The target was a helix-turn-helix domain-containing protein from Actinomadura.

Target sequence: MTTQLRSPHEQVAEEVRALLARRRMSGRAAARQLGWTSDYMHRRLDGRTAFDVNDVTAIARLLDVPISALFAGLDSRDDQTRKTLIPDLDKPITQR

Starting minibinder: SPYREVRRELRRLAERSVNRERAREFARYSYRMIRRELERRGGELSEEERREAQEILSQAERFLRNQ

Predicted structure:
Amino acid sequence: MTTQLRSPHEQVAEEVRALLARRRMSGRAAARQLGWTSDYMHRRLDGRTAFDVNDVTAIARLLDVPISALFAGLDSRDDQTRKTLIPDLDKPITQR
Amino acid sequence: SPYREVRRELRRLAERSVNRERAREFARYSYRMIRRELERRGGELSEEERREAQEILSQAERFLRNQ
Repeated sequence: MTTQLRSPHEQVAEEVRALLARRRMSGRAAARQLGWTSDYMHRRLDGRTAFDVNDVTAIARLLDVPISALFAGLDSRDDQTRKTLIPDLDKPITQR
Repeated sequence: SPYREVRRELRRLAERSVNRERAREFARYSYRMIRRELERRGGELSEEERREAQEILSQAERFLRNQ
């Protein structure tokens, strides 16, 4: 169910999965190119273990994206969730 | 170093500011990630890595305060 709050490392994992899917690249293929085991990659893609700072830089280079792209959530979901968690930064949230 | 890469990206977003929501998201998440790295593995980092990590925390706080 998509209504649960997710930790930052779970949000990063979701973004990495989305980027891999756009490139039609499996987690196993990405791990192979990075010299990681498939288990190491899948524990992180599942959100069970956080990608550390070395991991995120390696993935960003592999995917040819800025590091910041890995830390961005979905725009619509991030807008509502982030405004709720960090008040006073934006105008009042419009509900539907 | 991966810390230097994160620090450069944070500076780039602060200077460029084309997508301020993206910049705020990166500043918040990088702050949390680096703070956790220092808490969990601070003794394993070199002095230079530790200084770079602390600089990221400082730059992220400054960016978020100036927004």

All structures and outcomes here were computed, not measured by experiment.

The first round tried E5W in the binder's first helix, where Glu5 lay against target Thr57 and formed a salt bridge with target Arg61. The predicted effect was reduced engagement relative to the starting design, which remained the reference. No reliable pose emerged. Tryptophan cannot supply the acid's charge, so losing the salt bridge was a plausible cause.

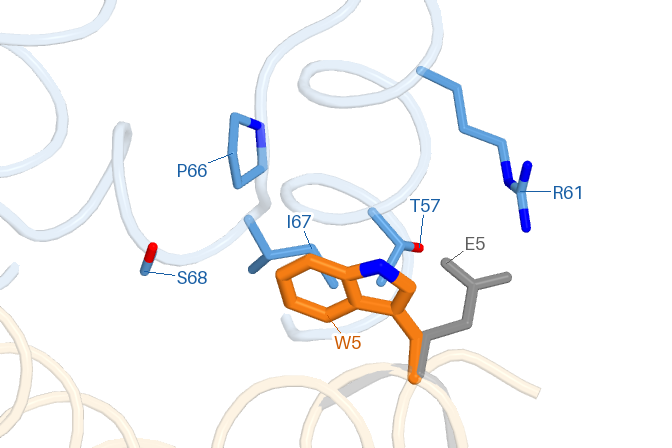
E5W laid onto the earlier pose near target Thr57 and Arg61, with the old side chain gray, the new one orange and target residues blue. Only one of the repeated predictions is pictured each time, with dashes for its possible hydrogen bonds; the text goes by what most predictions agree on, which may be fewer bonds.

Round two combined P2E and E5K. Binder Pro2 rested on target Val53, Asn54 and Thr57, while Glu5 paired with target Arg61. The computed call was worse, and the model could not place the variant with confidence. Lysine would face a like charge, and glutamate lacks proline's compact nonpolar ring, but the two effects could not be separated.

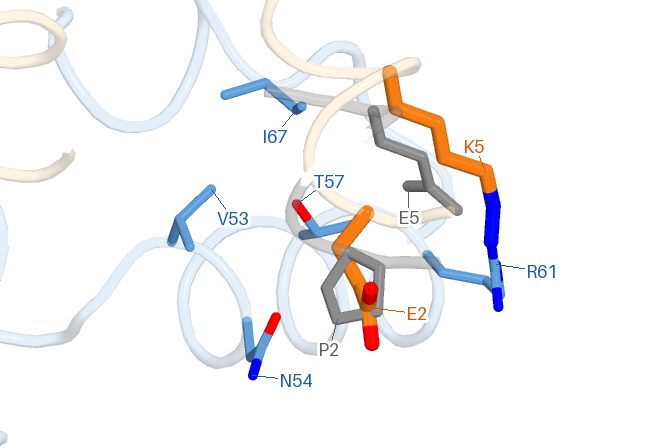
P2E and E5K with target Val53, Asn54, Thr57 and Arg61.

Next came E9M, at a binder glutamate that packed against target Ser68 and hydrogen-bonded to it. This edit was predicted to hinder binding, and it left the pose uncertain. Methionine has comparable reach but is a poor hydrogen-bond acceptor, which suggested that this spot needed a polar tip.

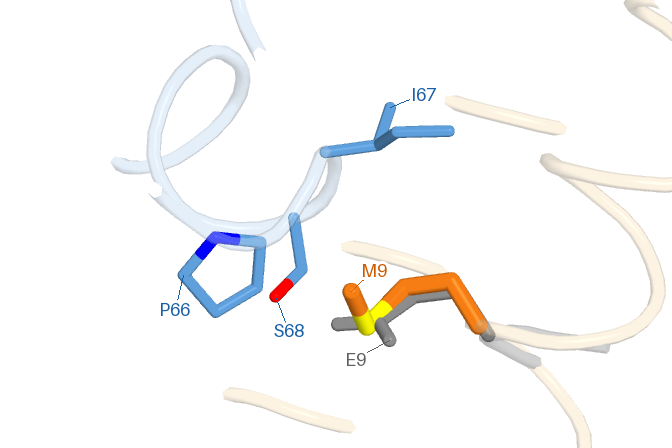
E9M laid onto the earlier pose near target Pro66, Ile67 and Ser68.

Round four made I34V in the binder's second helix, where Ile34 only grazed target Val53. The predicted verdict was strongly favorable, and the variant became the reference. Valine was just as marginal a contact, but elsewhere binder Glu9 gained a hydrogen bond to the backbone of target Ser68, binder Tyr29 reached target His9, and binder Met33 met target Asp52. Removing one carbon may have let the helices settle more closely onto the target.

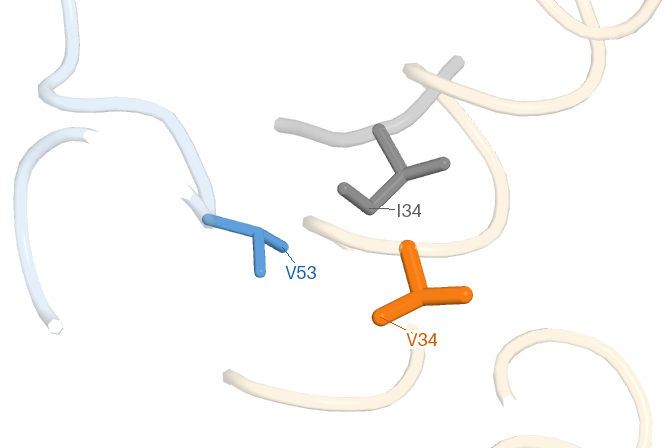
I34V beside target Val53.

Round five paired Y31W with E37D. Binder Tyr31 had no consistent target contact. Binder Glu37 packed on target Asp52 and Val53 and hydrogen-bonded to the Val53 backbone, despite sitting near the aspartate's like charge. The variant was expected to bind far less strongly than the reference. Trp31 found no steady partner, and Asp37 kept only the repulsion. The binder also lost Glu9's bond to the target Ser68 backbone and Arg41's salt bridge with target Asp52. Suspicion fell on the shortened acid, though this pair could not establish that.

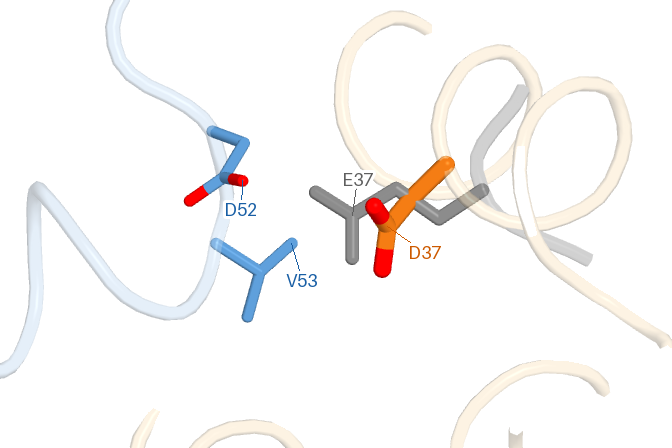
E37D with target Asp52 and Val53.

M33H followed, replacing a binder methionine that lay across target Asp52 and Val53. Modelled engagement fell sharply, and no dependable pose was found. A rigid, polar ring was probably a poor substitute for a flexible chain that could mold itself against the target's valine.

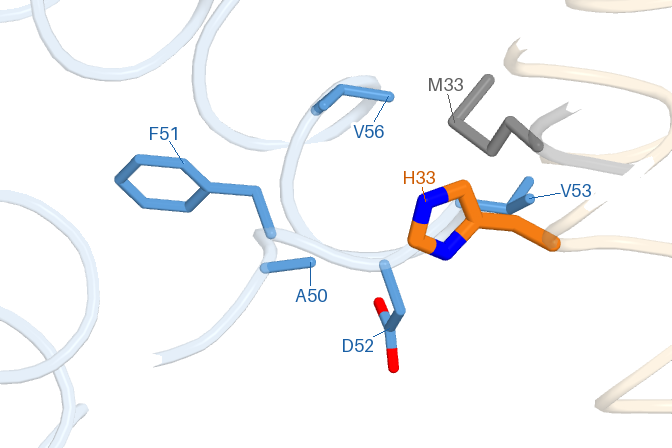
M33H near target Phe51, Asp52, Val53 and Val56.

Round seven tested E25Y, where binder Glu25 leaned on target Leu74. The prediction came out worse than the reference. The new tyrosine touched target Pro8, Phe71 and Leu74, but binder Tyr29 lost its own contact with that leucine. The added ring may have competed with its neighbor one turn along the helix, so covering more hydrophobic surface brought no benefit.

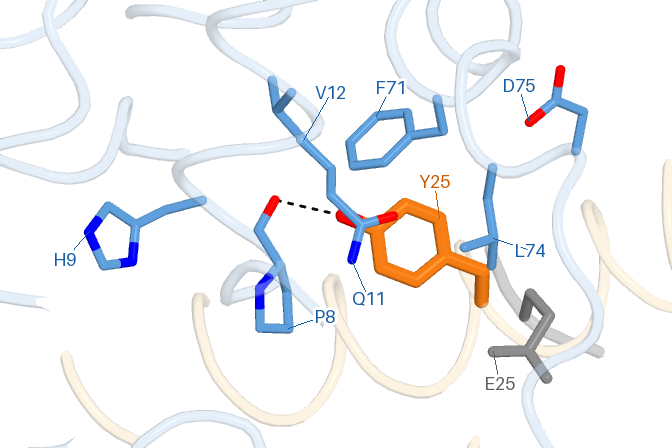
E25Y among target Pro8, Phe71 and Leu74.

R28V changed a binder arginine that had no regular partner on the target. In the model, this edit hindered binding. Valine packed against target Leu85, and the pose shifted. The new contact perhaps came at the expense of a better overall fit, although the contacts gave no clear explanation.

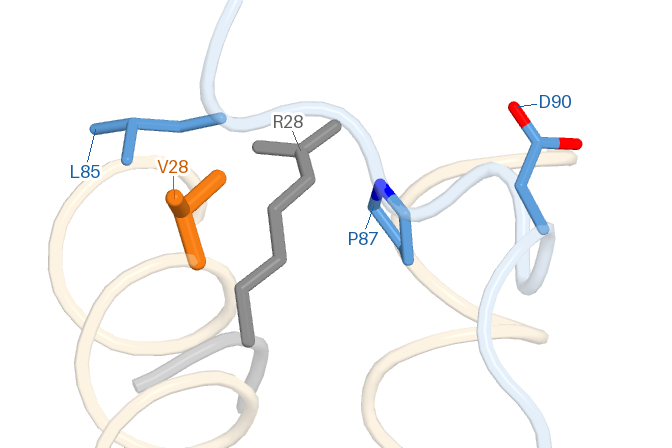
R28V near target Leu85, Pro87 and Asp90.

Round nine tried E37D alone, at the binder glutamate that packed on target Asp52 and Val53 and bonded to the latter's backbone. The computed verdict was strongly unfavorable. Aspartate scarcely reached either residue, and binder Glu9 again lost its bond to the target Ser68 backbone. Shortening the acid was thus enough for a large predicted loss without Y31W, probably because glutamate's extra methylene provided the necessary reach.

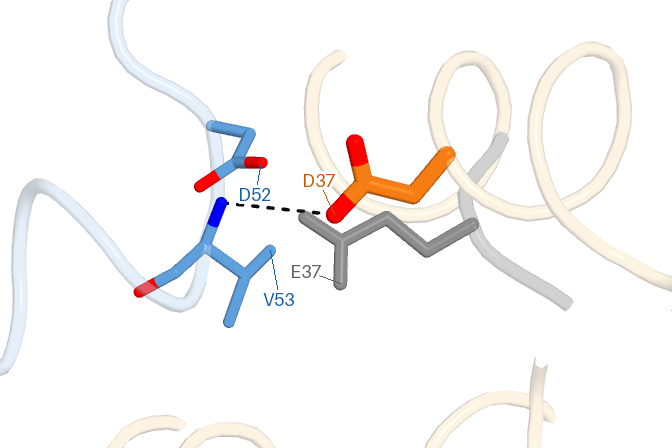
E37D alongside target Asp52 and Val53.

Round ten made E25T, again at the binder glutamate resting on target Leu74. The variant was predicted to bind more strongly and became the reference, with I34V retained. Threonine kept the leucine contact, while binder Tyr29 picked up target Leu89, and binder Tyr31 and Arg32 reached target Ile86. Taken with the tyrosine result, this suggested that a compact side chain here left its neighbors room to engage.

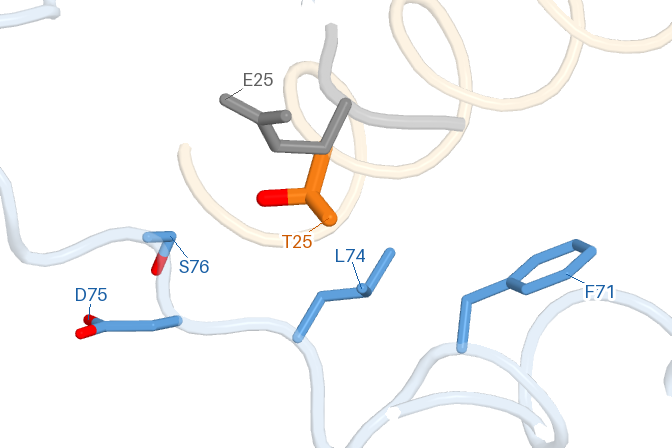
E25T with target Phe71, Leu74 and Ser76.

R41K altered the binder arginine that formed a salt bridge with target Asp52. Predicted engagement was comparable to that of the reference, so the edit was not kept. Lysine preserved the bridge, suggesting that positive charge mattered more than the particular group carrying it. The binder did lose its Glu5 and Arg36 salt bridges, to target Arg61 and Asp90 respectively, and Tyr29's contact with target His9, at no evident cost.

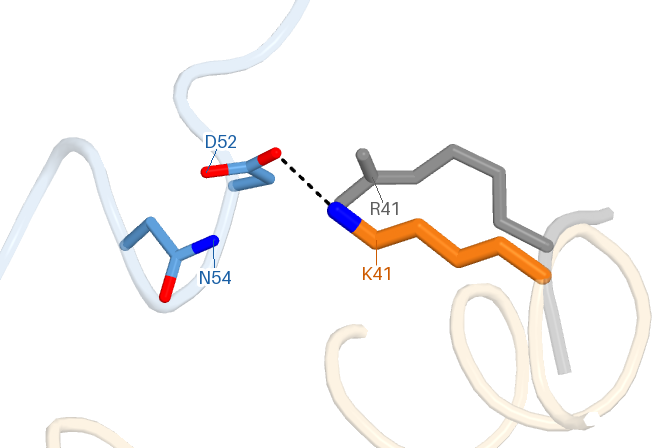
R41K near target Asp52 and Asn54.

Round twelve applied E37D to the reference now carrying Thr25, in which binder Glu37 still packed on target Asp52 and Val53 and bonded to the Val53 backbone. The computed call was worse. This time aspartate held both interactions with the valine, but it stayed near the charge of target Asp52 without packing against it. Binder Met33 gained target Phe71, and binder Tyr29 lost target His9. The surviving hydrogen bond may explain why the penalty was milder than before.

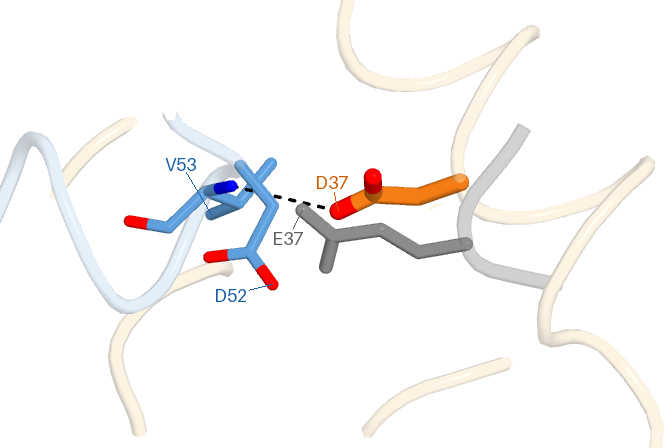
E37D next to target Asp52 and Val53.

Then came F26K, where the binder's phenylalanine sat against target Ile67, Ser68 and Phe71. The edit was predicted to hinder binding severely, and the variant had no trustworthy pose. Exchanging an aromatic ring for a charged chain presumably removed hydrophobic packing that, in these surroundings, nothing replaced.

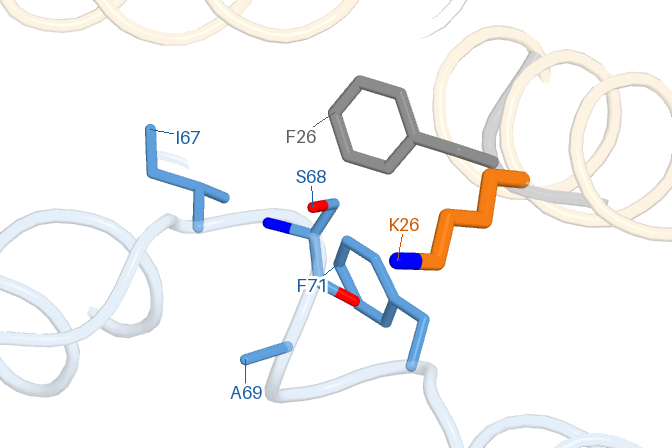
F26K laid onto the earlier pose near target Ile67, Ser68 and Phe71.

Round fourteen tried M33V, with binder Met33 now spanning target Asp52, Val53 and Val56. The modelled verdict was strongly unfavorable, and the binder could not be positioned with any certainty. Valine is nonpolar but short and branched near the backbone, so it probably could not reach the surface that methionine covered.

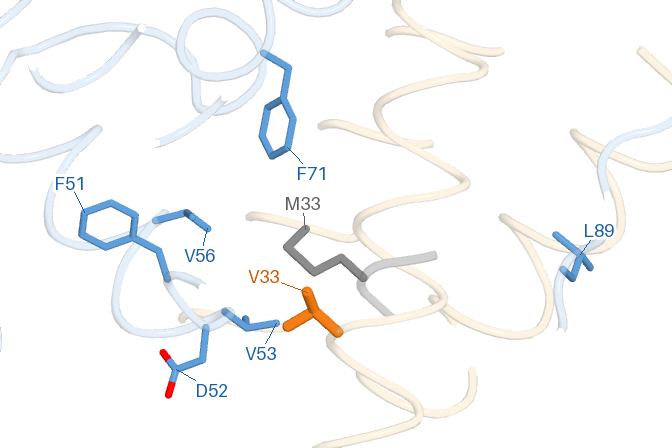
M33V near target Asp52, Val53 and Val56.

M33I replaced the same methionine, with the same three target contacts. This variant was expected to bind less strongly than the reference. Isoleucine only brushed target Val53, and binder Arg28, Tyr29 and Arg32 lost target Pro87, His9 and Ile86, respectively. Together with histidine and valine, it pointed to a need for a long, flexible, unbranched side chain, since hydrophobicity alone was not enough.

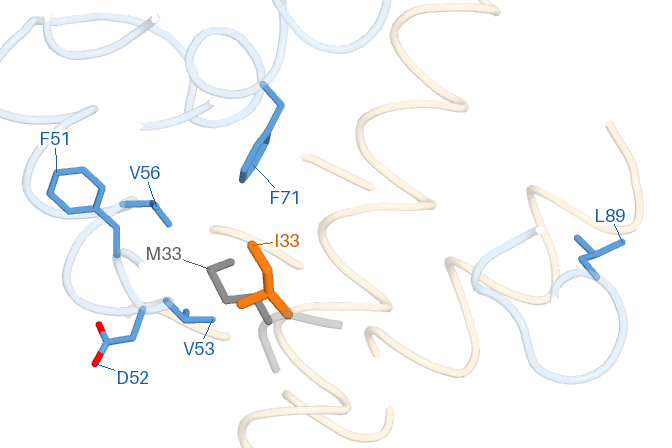
M33I with target Asp52, Val53 and Val56.

Round sixteen moved to the binder's third helix with Q54Y, where Gln54 made no lasting target contact. The edit was computed to be roughly neutral and was set aside. Tyrosine packed on target Ile93 and Gln95, and the pose shifted. Binder Tyr31, Leu57 and Glu61 gained target Pro87, Ile93 and Leu89, respectively, while the contacts won with E25T disappeared. One set of interactions along the target's tail apparently just replaced another.

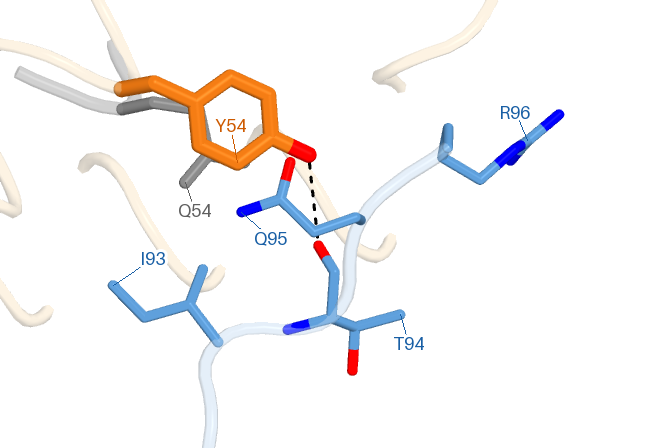
Q54Y near target Ile93 and Gln95.

Y3F removed the hydroxyl from binder Tyr3, which packed against target Val53. The predicted verdict was strongly unfavorable. Phenylalanine still touched the valine, but binder Glu37 lost its packing on target Asp52 and its bond to the Val53 backbone, and binder Glu9 lost its bond to the target Ser68 backbone. The hydroxyl may have helped organize the nearby side chains, though its own target contacts did not explain so large an effect.

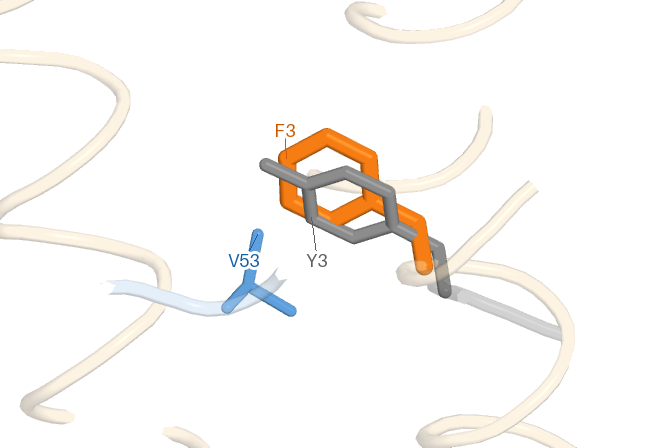
Y3F beside target Val53.

Round eighteen combined F26K with S30A. Binder Phe26 packed on target Ile67, Ser68 and Phe71, whereas Ser30, one turn along, had no stable target contact. The variant was predicted to bind more strongly and became the reference. In a shifted pose, Lys26 touched only target Phe71, and Ala30 made no steady contact. Binder Glu9, Leu13 and Thr25 gained target Ile67, Ser68 and Ser76, respectively, while binder Tyr29 lost target Leu89 and binder Arg32 lost target Pro87. Since F26K alone had fared so poorly on the same reference, alanine evidently changed what position 26 could tolerate, perhaps by stabilizing the helix or its packing. S30A was never tried alone, so whether lysine itself contributed remained open.

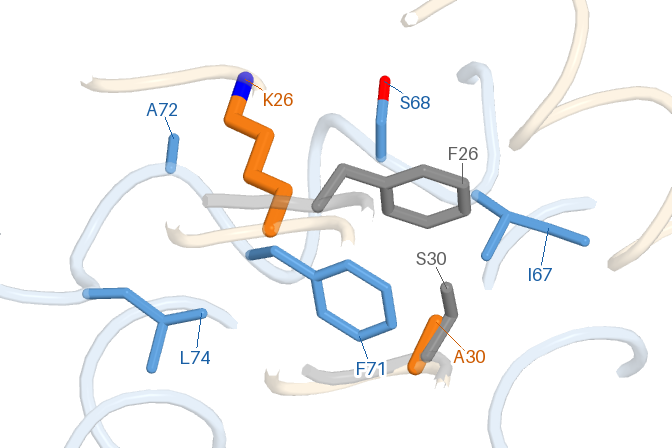
F26K and S30A with target Ile67, Ser68, Phe71 and Leu74.

That variant was the best overall, carrying I34V, E25T, F26K and S30A. It had a confidently modelled interface and was predicted to bind far better than the starting design.

Final sequence: SPYREVRRELRRLAERSVNRERARTKARYAYRMVRRELERRGGELSEEERREAQEILSQAERFLRNQ

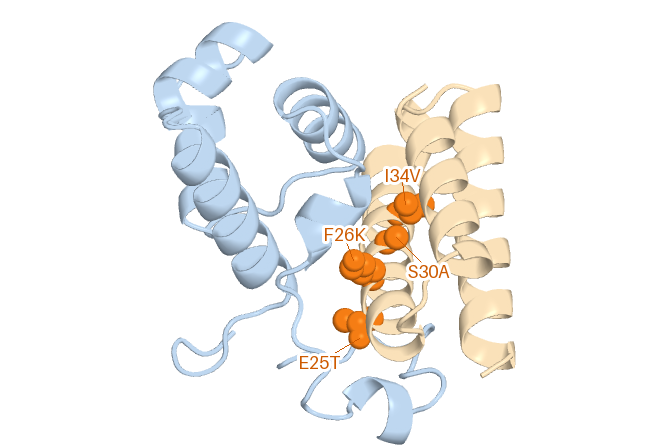
The whole final complex, with the target pale blue, the binder pale orange and the side chains that differ from the start as orange spheres.

The predictions favored a binder that surrounded target Val53 with Pro2, Tyr3, Met33 and Glu37. Position 33 needed methionine's flexible nonpolar reach, position 37 the full length of glutamate, and position 3 tyrosine's hydroxyl. Acids at binder positions 5 and 9 suited target Arg61 and Ser68, and either arginine or lysine served at 41. Binder Tyr29, never edited, covered the patch formed by target Pro8, His9, Val12, Phe71 and Leu74, with a compact threonine preferred next to it at 25. Small residues at the edge of the binder's interface, Val34 and Ala30, appeared to help indirectly.

The models argued against giving up the acids at binder positions 5 and 9, shortening the one at 37, putting histidine or a branched residue at 33, crowding 25 with a ring, or introducing Lys26 without Ala30. New hydrophobic contacts from positions 28 and 54 to the target's tail brought no predicted gain.